The starting design is an 80-residue minibinder that lays its beta strands and adjoining loops against the CRISPR-associated endoribonuclease Cas2 from Actinomycetota.

Target sequence: MTRRRYLMAYDIADPKRLRRVCTLMKDHGERLQYSVFLCDLSVAELAELEAAVTAVMHLVHDSVVRIDLGPTFSPVAIRQIGRGRRMPADGPQIV

Starting binder sequence: MKVKLKLVTTYFIVKDKDGERYLLITHNYVPVDDDVDEDLSINPGIHLYPLPKDGSPPENAYIVAMEKVEGEIIEVEIDE

Backbone model:
């Protein structure tokens, strides 16, 4: 099952809906910043998360942005992550 | 009760596989007091510039930079 990394950012106008969306995001990923999560998901898991968020959100007042950050592994990244894991020298760090 | 919230704006510079640059901006009013639930933020905003041409978000992208800026403090009344 292939997983991809997604940046999920949201704007939820109602506090009760905001808490519910935040809980869903915590169940599927890690907080990167307020209302921004990093989620490593398969196609099925992404569909589940988006269906759950859509069921909670107000489609007129709320919004969600998804940015696909690519596969969670690559042959090059796996080689670099092995023993003695390294962070990229020139760029943002995604953890 | 009365809660103090501070504006936190986060800027992300994102590039897609073709080198196109995007600016993602998020706005959140978050509790100043660490004892208050972080999920009490109000009126969060998100903006992505430029807007994707076909309405699809960037793919195979990466975050080039991230910066957090703190701004005004407001006080709001919250029903318990």
């Amino acid at each position: 099952m292939t997983r991809r990394r997604y940046l999920m950012a949201y704007d939820i106008a109602d506090p009760k809906r905001l808490r519910r969306v935040c809980t869903l995001m915590k169940d599927h990923g890690e907080r990167l910043q307020y209302s921004v999560f990093l989620c490593d998901l398969s196609v099925a898991e992404l569909a589940e998360l988006e269906a759950a968020v859509t069921a909670v959100m107000h489609l007129v007042h709320d919004s969600v942005v998804r940015i696909d950050l690519g596969p969670t592994f690559s042959p090059v990244a796996i080689r670099q992550i092995g023993r003695g894991r390294r962070m990229p020298a020139d760029g943002p760090q995604i953890v | 009760m009365k809660v103090k919230l501070k504006l936190v704006t986060t800027y992300f510079i994102v590039k897609d596989k073709d080198g196109e640059r995007y600016l993602l901006i998020t706005h959140n009013y978050v509790p100043v007091d660490d004892d208050v639930d972080e999920d009490l933020s109000i009126n969060p905003g998100i903006h992505l510039y430029p807007l994707p041409k076909d309405g699809s978000p960037p793919e195979n992208a990466y975050i080039v930079a991230m910066e957090k800026v703190e701004g005004e403090i407001i006080e709001v009344e919250i029903d318990e």

All structures and binding effects described here come from computational prediction, not measurement.

Binder residues F12, V14, T26, I63 and M66 cover a hydrophobic surface formed by target L7, L32, V36, I67 and L69. Binder V8, N28 and V30 gather around target Y34, while binder I46 rests across target residues 9–11 and 63–65. In the binder's loops, E38 and D39 form salt bridges with target R31, and D39 also pairs with target K26. Each mutant is made from and compared with the reference, the best design up to that point.

The first mutant changes L to I at position 24, a strand site in light contact with target L7, A9, V65 and I67. Predicted affinity decreases, and leucine stays. The mutant cannot be placed reliably on the target, so its contacts are unknown; a side chain branched at the beta carbon may fit poorly here.

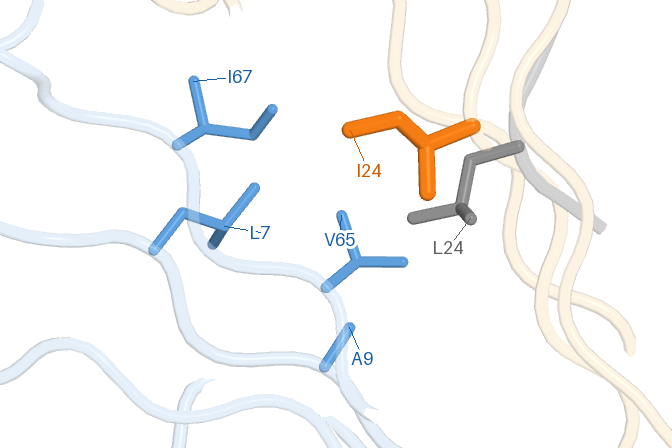
L to I at position 24, with the old side chain in gray, the new one in orange and target L7, A9, V65 and I67 in blue. These views use one predicted model apiece and draw its polar contacts as dashes; the text follows the consensus of the predictions, so the two can differ.

S to T at position 41 adds a methyl group to a loop residue that grazes target L18. Computed binding is essentially unchanged, and the substitution is not kept. Although the pose shifts, threonine meets L18 just as lightly.

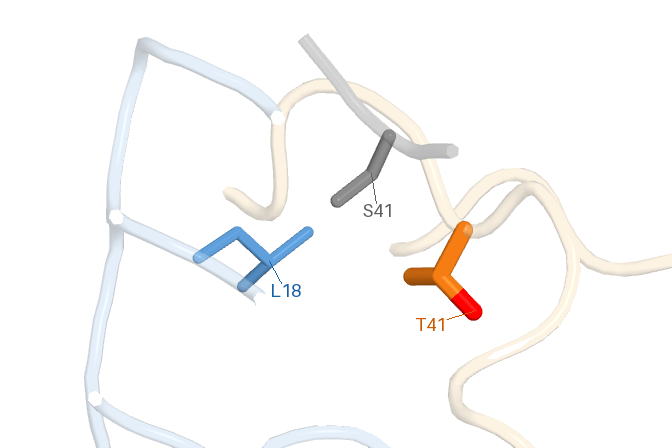
S to T at position 41, beside target L18.

A to S at position 61 alters a loop residue whose backbone hydrogen-bonds to that of target D68. Computed binding goes up sharply, and this mutant becomes the reference. In a shifted pose, serine lies against target L69, hydrogen-bonds to its backbone and pairs main chains with target A77. Binder K17 takes over the bond to D68, while binder F12, T26 and P44 lose some packing. The gain may come from this broader rearrangement more than from the hydroxyl itself.

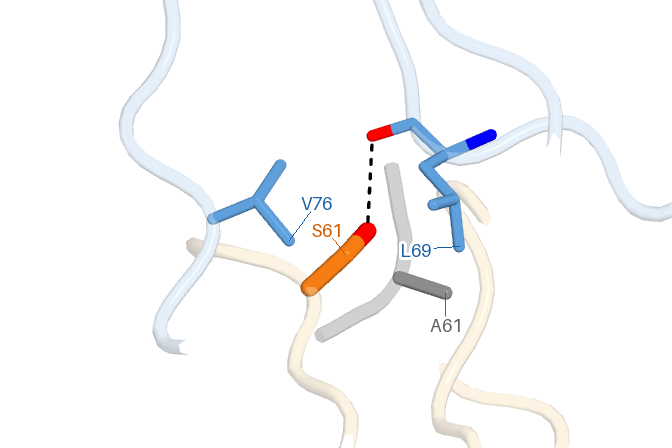
A to S at position 61, near target L69 and V76, with the old binder superposed on the new pose.

I to V at position 63 shortens a strand residue that now contacts target L7, L32, L69 and I78. Predicted affinity holds steady, and isoleucine is retained. Valine gives up L32 and I78 but keeps the other two and the backbone bonds to target A77 and R79, which appear to suffice.

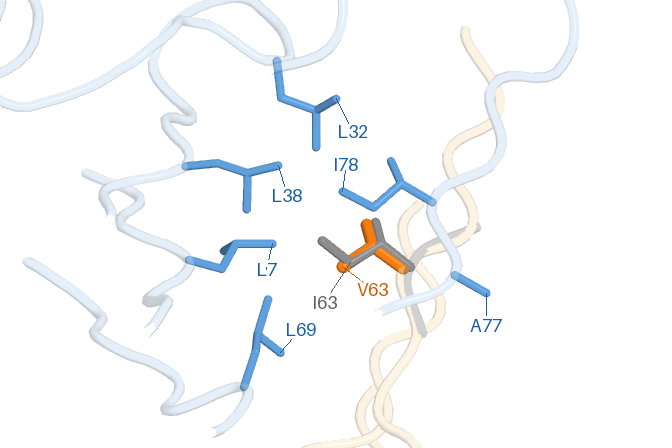
I to V at position 63, among target L7, L32, L69 and I78.

On the same strand, A to I at position 65 enlarges a residue held by backbone bonds to target R79 and I81. The substitution is computed to be favorable and is carried forward. Isoleucine preserves those bonds and reaches target L32, Q33 and Q80, probably burying surface that alanine leaves open. Binder K17 also no longer sits near the like charge of target R4.

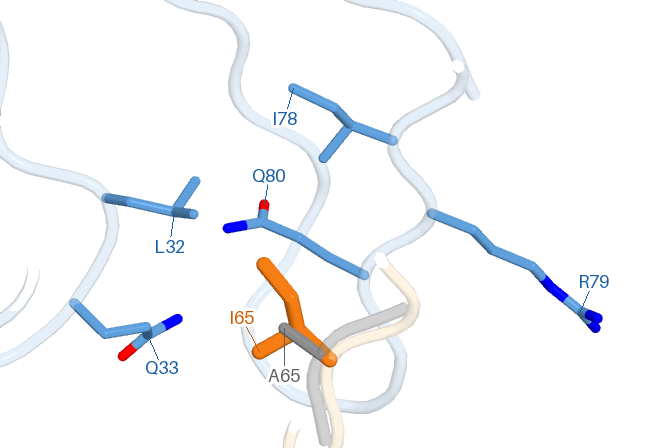
A to I at position 65, with target L32, Q33 and Q80.

S to P at position 61 removes the hydroxyl that bonds to the backbone of target L69, at a site that also touches target V76 and A77. Computed binding stays level, so serine remains. Proline loses the L69 bond but keeps the V76 contact and the backbone bond to A77, suggesting that the hydroxyl is dispensable in this pose.

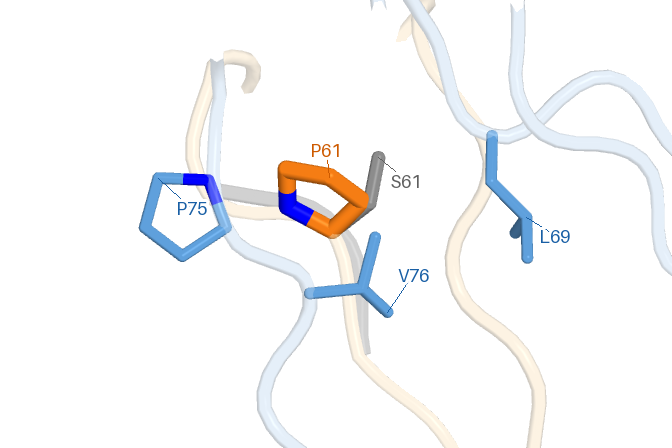
S to P at position 61, near target L69, P75 and V76.

P to D at position 44 puts an acid in place of a strand proline that only brushes target D11. Predicted affinity increases, making this the new reference. Aspartate itself hardly contacts D11, but binder N43 gains a hydrogen bond to the backbone of target I12, and the backbone of binder G45 gains one to D11. Removing the proline ring plausibly frees the strand to make these bonds.

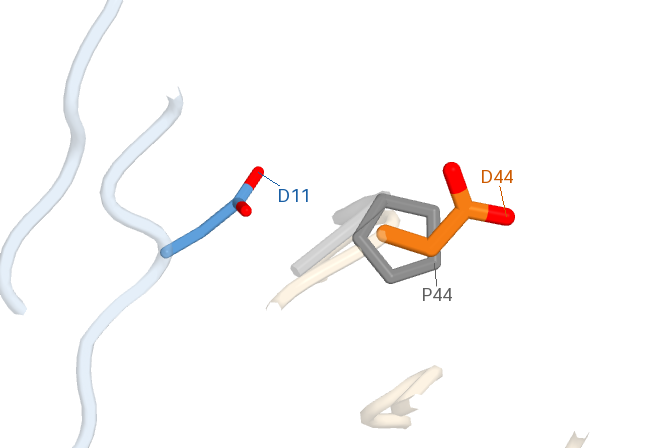
P to D at position 44, beside target D11.

T to S at position 10 trims a side chain resting on target Q33. There is little change in predicted affinity, and threonine stays. Serine only skims target Q33 and Y34, so the lost packing seems to contribute little.

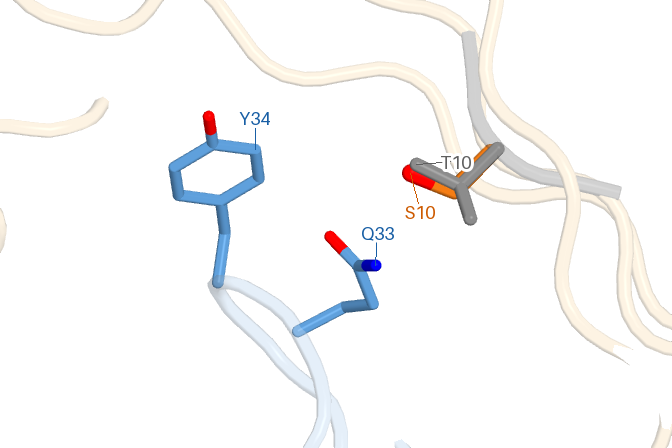
T to S at position 10, with target Q33 and Y34.

V to L at position 69 lengthens a strand residue with no persistent target contact. Computed binding goes down, and the mutant is set aside. Leucine makes no lasting contact either, so the interface does not explain the loss.

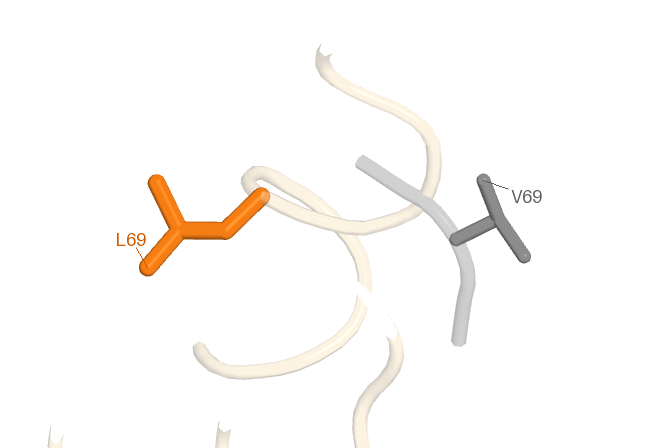
V to L at position 69, with the old binder superposed on the new pose and no target residue close enough to draw.

E to V at position 67 replaces a glutamate that hydrogen-bonds to target Y34. The substitution is computed to be neutral and is not adopted. Valine touches target G84 instead, perhaps offsetting the loss of that bond and of the packing between binder T10 and target Q33.

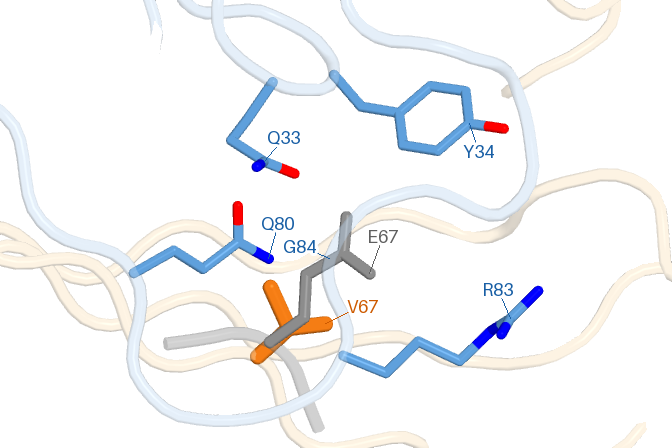
E to V at position 67, near target Q33, Y34 and G84.

V to R at position 14 introduces a long, charged side chain where valine lies against target I67. Predicted affinity decreases, and valine is kept. Arginine finds no stable partner, binder K17 loses its hold on target D68, and binder S61 loses its bond to target L69. New hydrophobic contacts elsewhere apparently cannot compensate for a charge ill suited to this nonpolar patch.

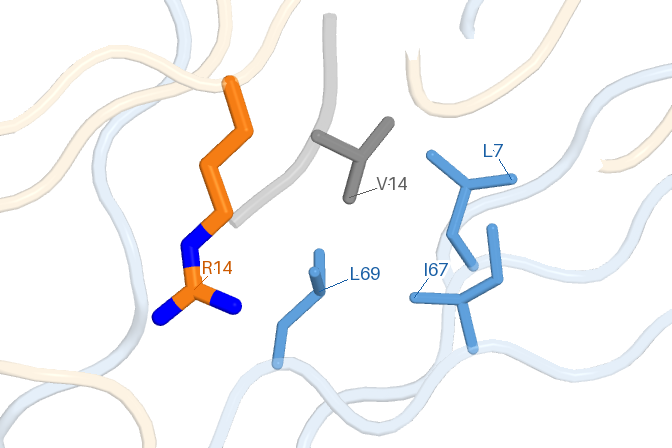
V to R at position 14, with target L7, I67 and L69.

L to F at position 48 places a ring where leucine lightly touches target V65 and I67. Computed binding is about the same, leaving the reference in place. Phenylalanine packs against both and binder L24 gains contact with target A9, but binder I46 loses V65, so the changes may cancel.

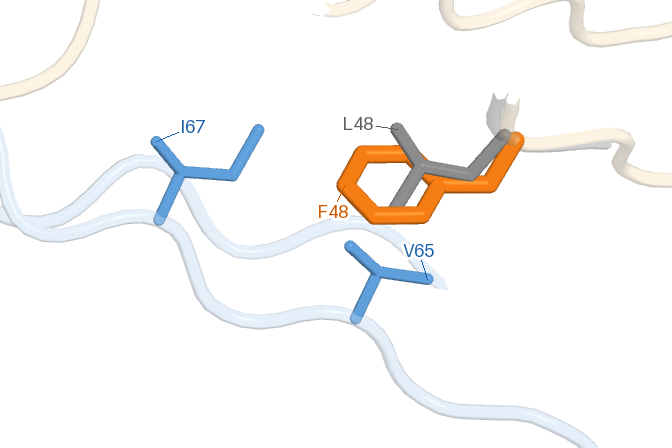
L to F at position 48, beside target V65 and I67.

I to Y at position 46 exchanges a strand residue seated on target A9, Y10, D11 and V65. This is computed to be unfavorable, and isoleucine remains. Tyrosine adds packing and a hydrogen bond to target S63 but loses A9. The site probably suits a compact aliphatic group better than a long ring with a polar tip.

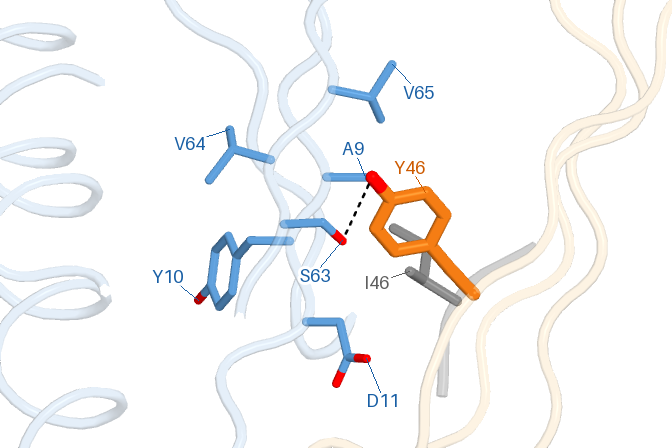
I to Y at position 46, among target A9, Y10, D11, S63 and V65.

L to I at position 48 reshapes the leucine at the fringe of target V65 and I67. Predicted affinity does not appreciably move, and leucine stays. Both the isoleucine and binder Y22 now pack against I67, suggesting, as with phenylalanine, that closer contact here adds little.

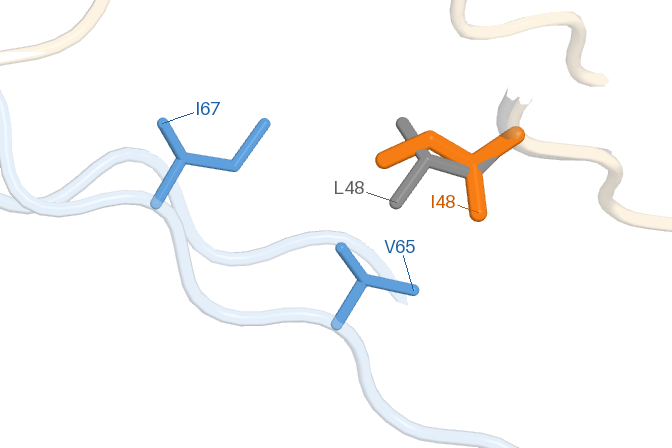
L to I at position 48, beside target V65 and I67.

N to S at position 43 shrinks a residue that contacts target Y10, D11 and L18 and bonds to the backbone of target I12. With computed binding much the same, asparagine is retained. Serine keeps the I12 bond and adds one to D11, which may balance the lost packing on Y10 and L18.

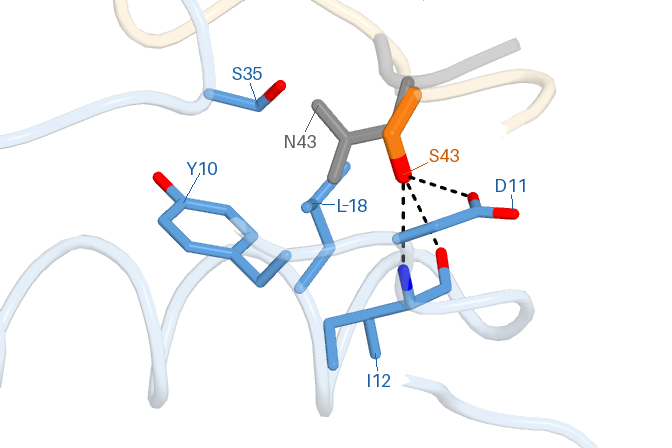
N to S at position 43, with target Y10, D11, I12 and L18.

K to Q at position 17 neutralizes a loop residue that leans on target D68 and pairs with its backbone. Predicted affinity is similar, and lysine stays. Glutamine preserves both interactions and extends to target L69 and G70, implying that the positive charge is not needed.

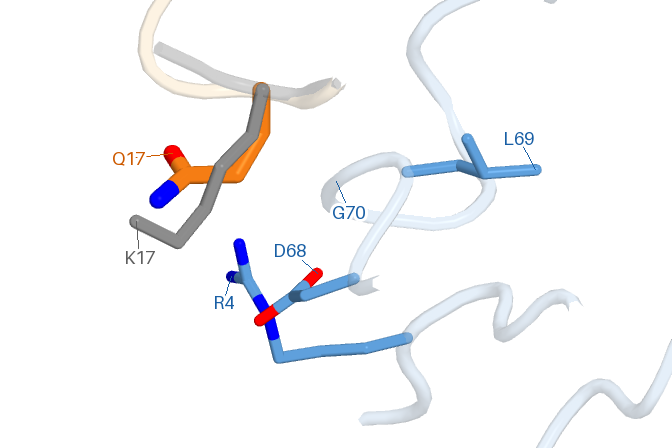
K to Q at position 17, near target R4, D68, L69 and G70.

L to V at position 24 shortens the leucine, which now grazes target L7 and A9. Computed binding goes down, and the substitution is dropped. Valine has no consistent target contact; binder E38 and I46 lose packing on target R31 and Y10, respectively, though other contacts form. Both beta-branched replacements fare worse, so leucine's shape may help position its neighbors.

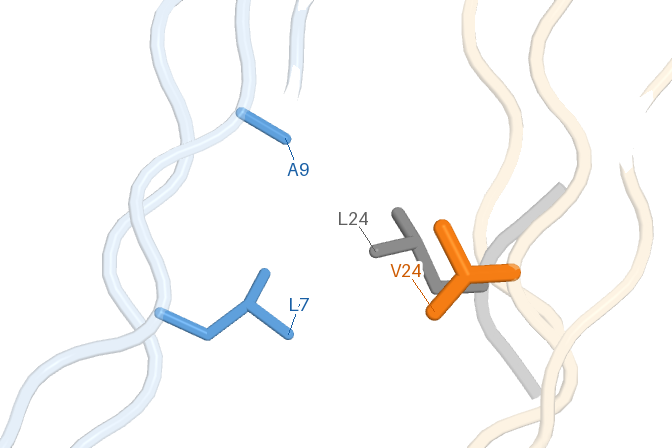
L to V at position 24, with target L7 and A9.

G to P at position 71 stiffens a loop residue that has no regular contact with the target. The change is computed to be neutral, and glycine remains. Proline likewise stays unengaged, which probably accounts for the result.

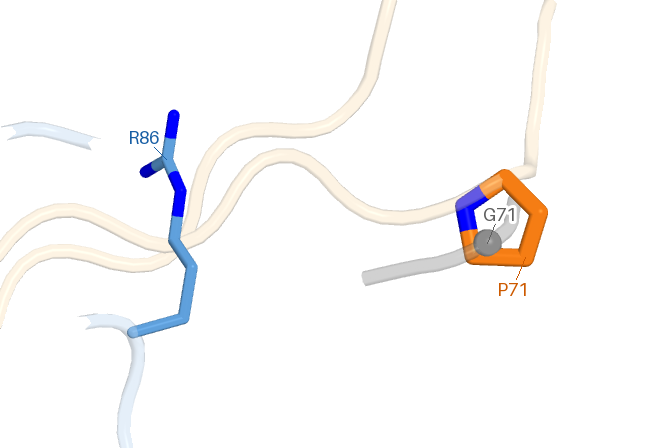
G to P at position 71, near target R86.

The best design combines A to S at position 61, A to I at position 65 and P to D at position 44, and its predicted affinity is far higher than that of the starting design.

Final binder sequence: MKVKLKLVTTYFIVKDKDGERYLLITHNYVPVDDDVDEDLSINDGIHLYPLPKDGSPPENSYIVIMEKVEGEIIEVEIDE

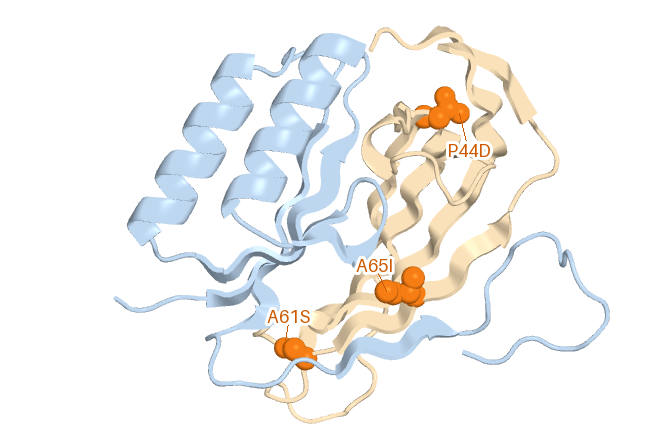
The final complex, with the target in pale blue, the binder in pale orange and side chains that differ from the start as orange spheres.

The predictions favor a binder that secures backbone hydrogen bonds on either side of the target's hydrophobic surface. On one side, binder positions 61, 63 and 65 pair with target A77, R79 and I81. Serine or proline serves at 61, isoleucine or valine at 63, and isoleucine is preferred to alanine at 65. On the other, binder positions 43 and 45 bond to target I12 and D11, with asparagine or serine at 43 and aspartate in place of proline at 44. Aliphatic side chains suit the surface between them: valine at binder position 14, leucine at 24 and isoleucine at 46. The packing around target Y34 and the acidic loop facing target K26 and R31 persist, although their contributions are untested.

Computed binding is largely indifferent to the substitutions tried at binder positions 10, 17, 41, 48, 67 and 71. The predictions argue against arginine at 14, tyrosine at 46, beta-branched residues at 24 and leucine at 69, the last two showing that a position can matter even with little direct target contact.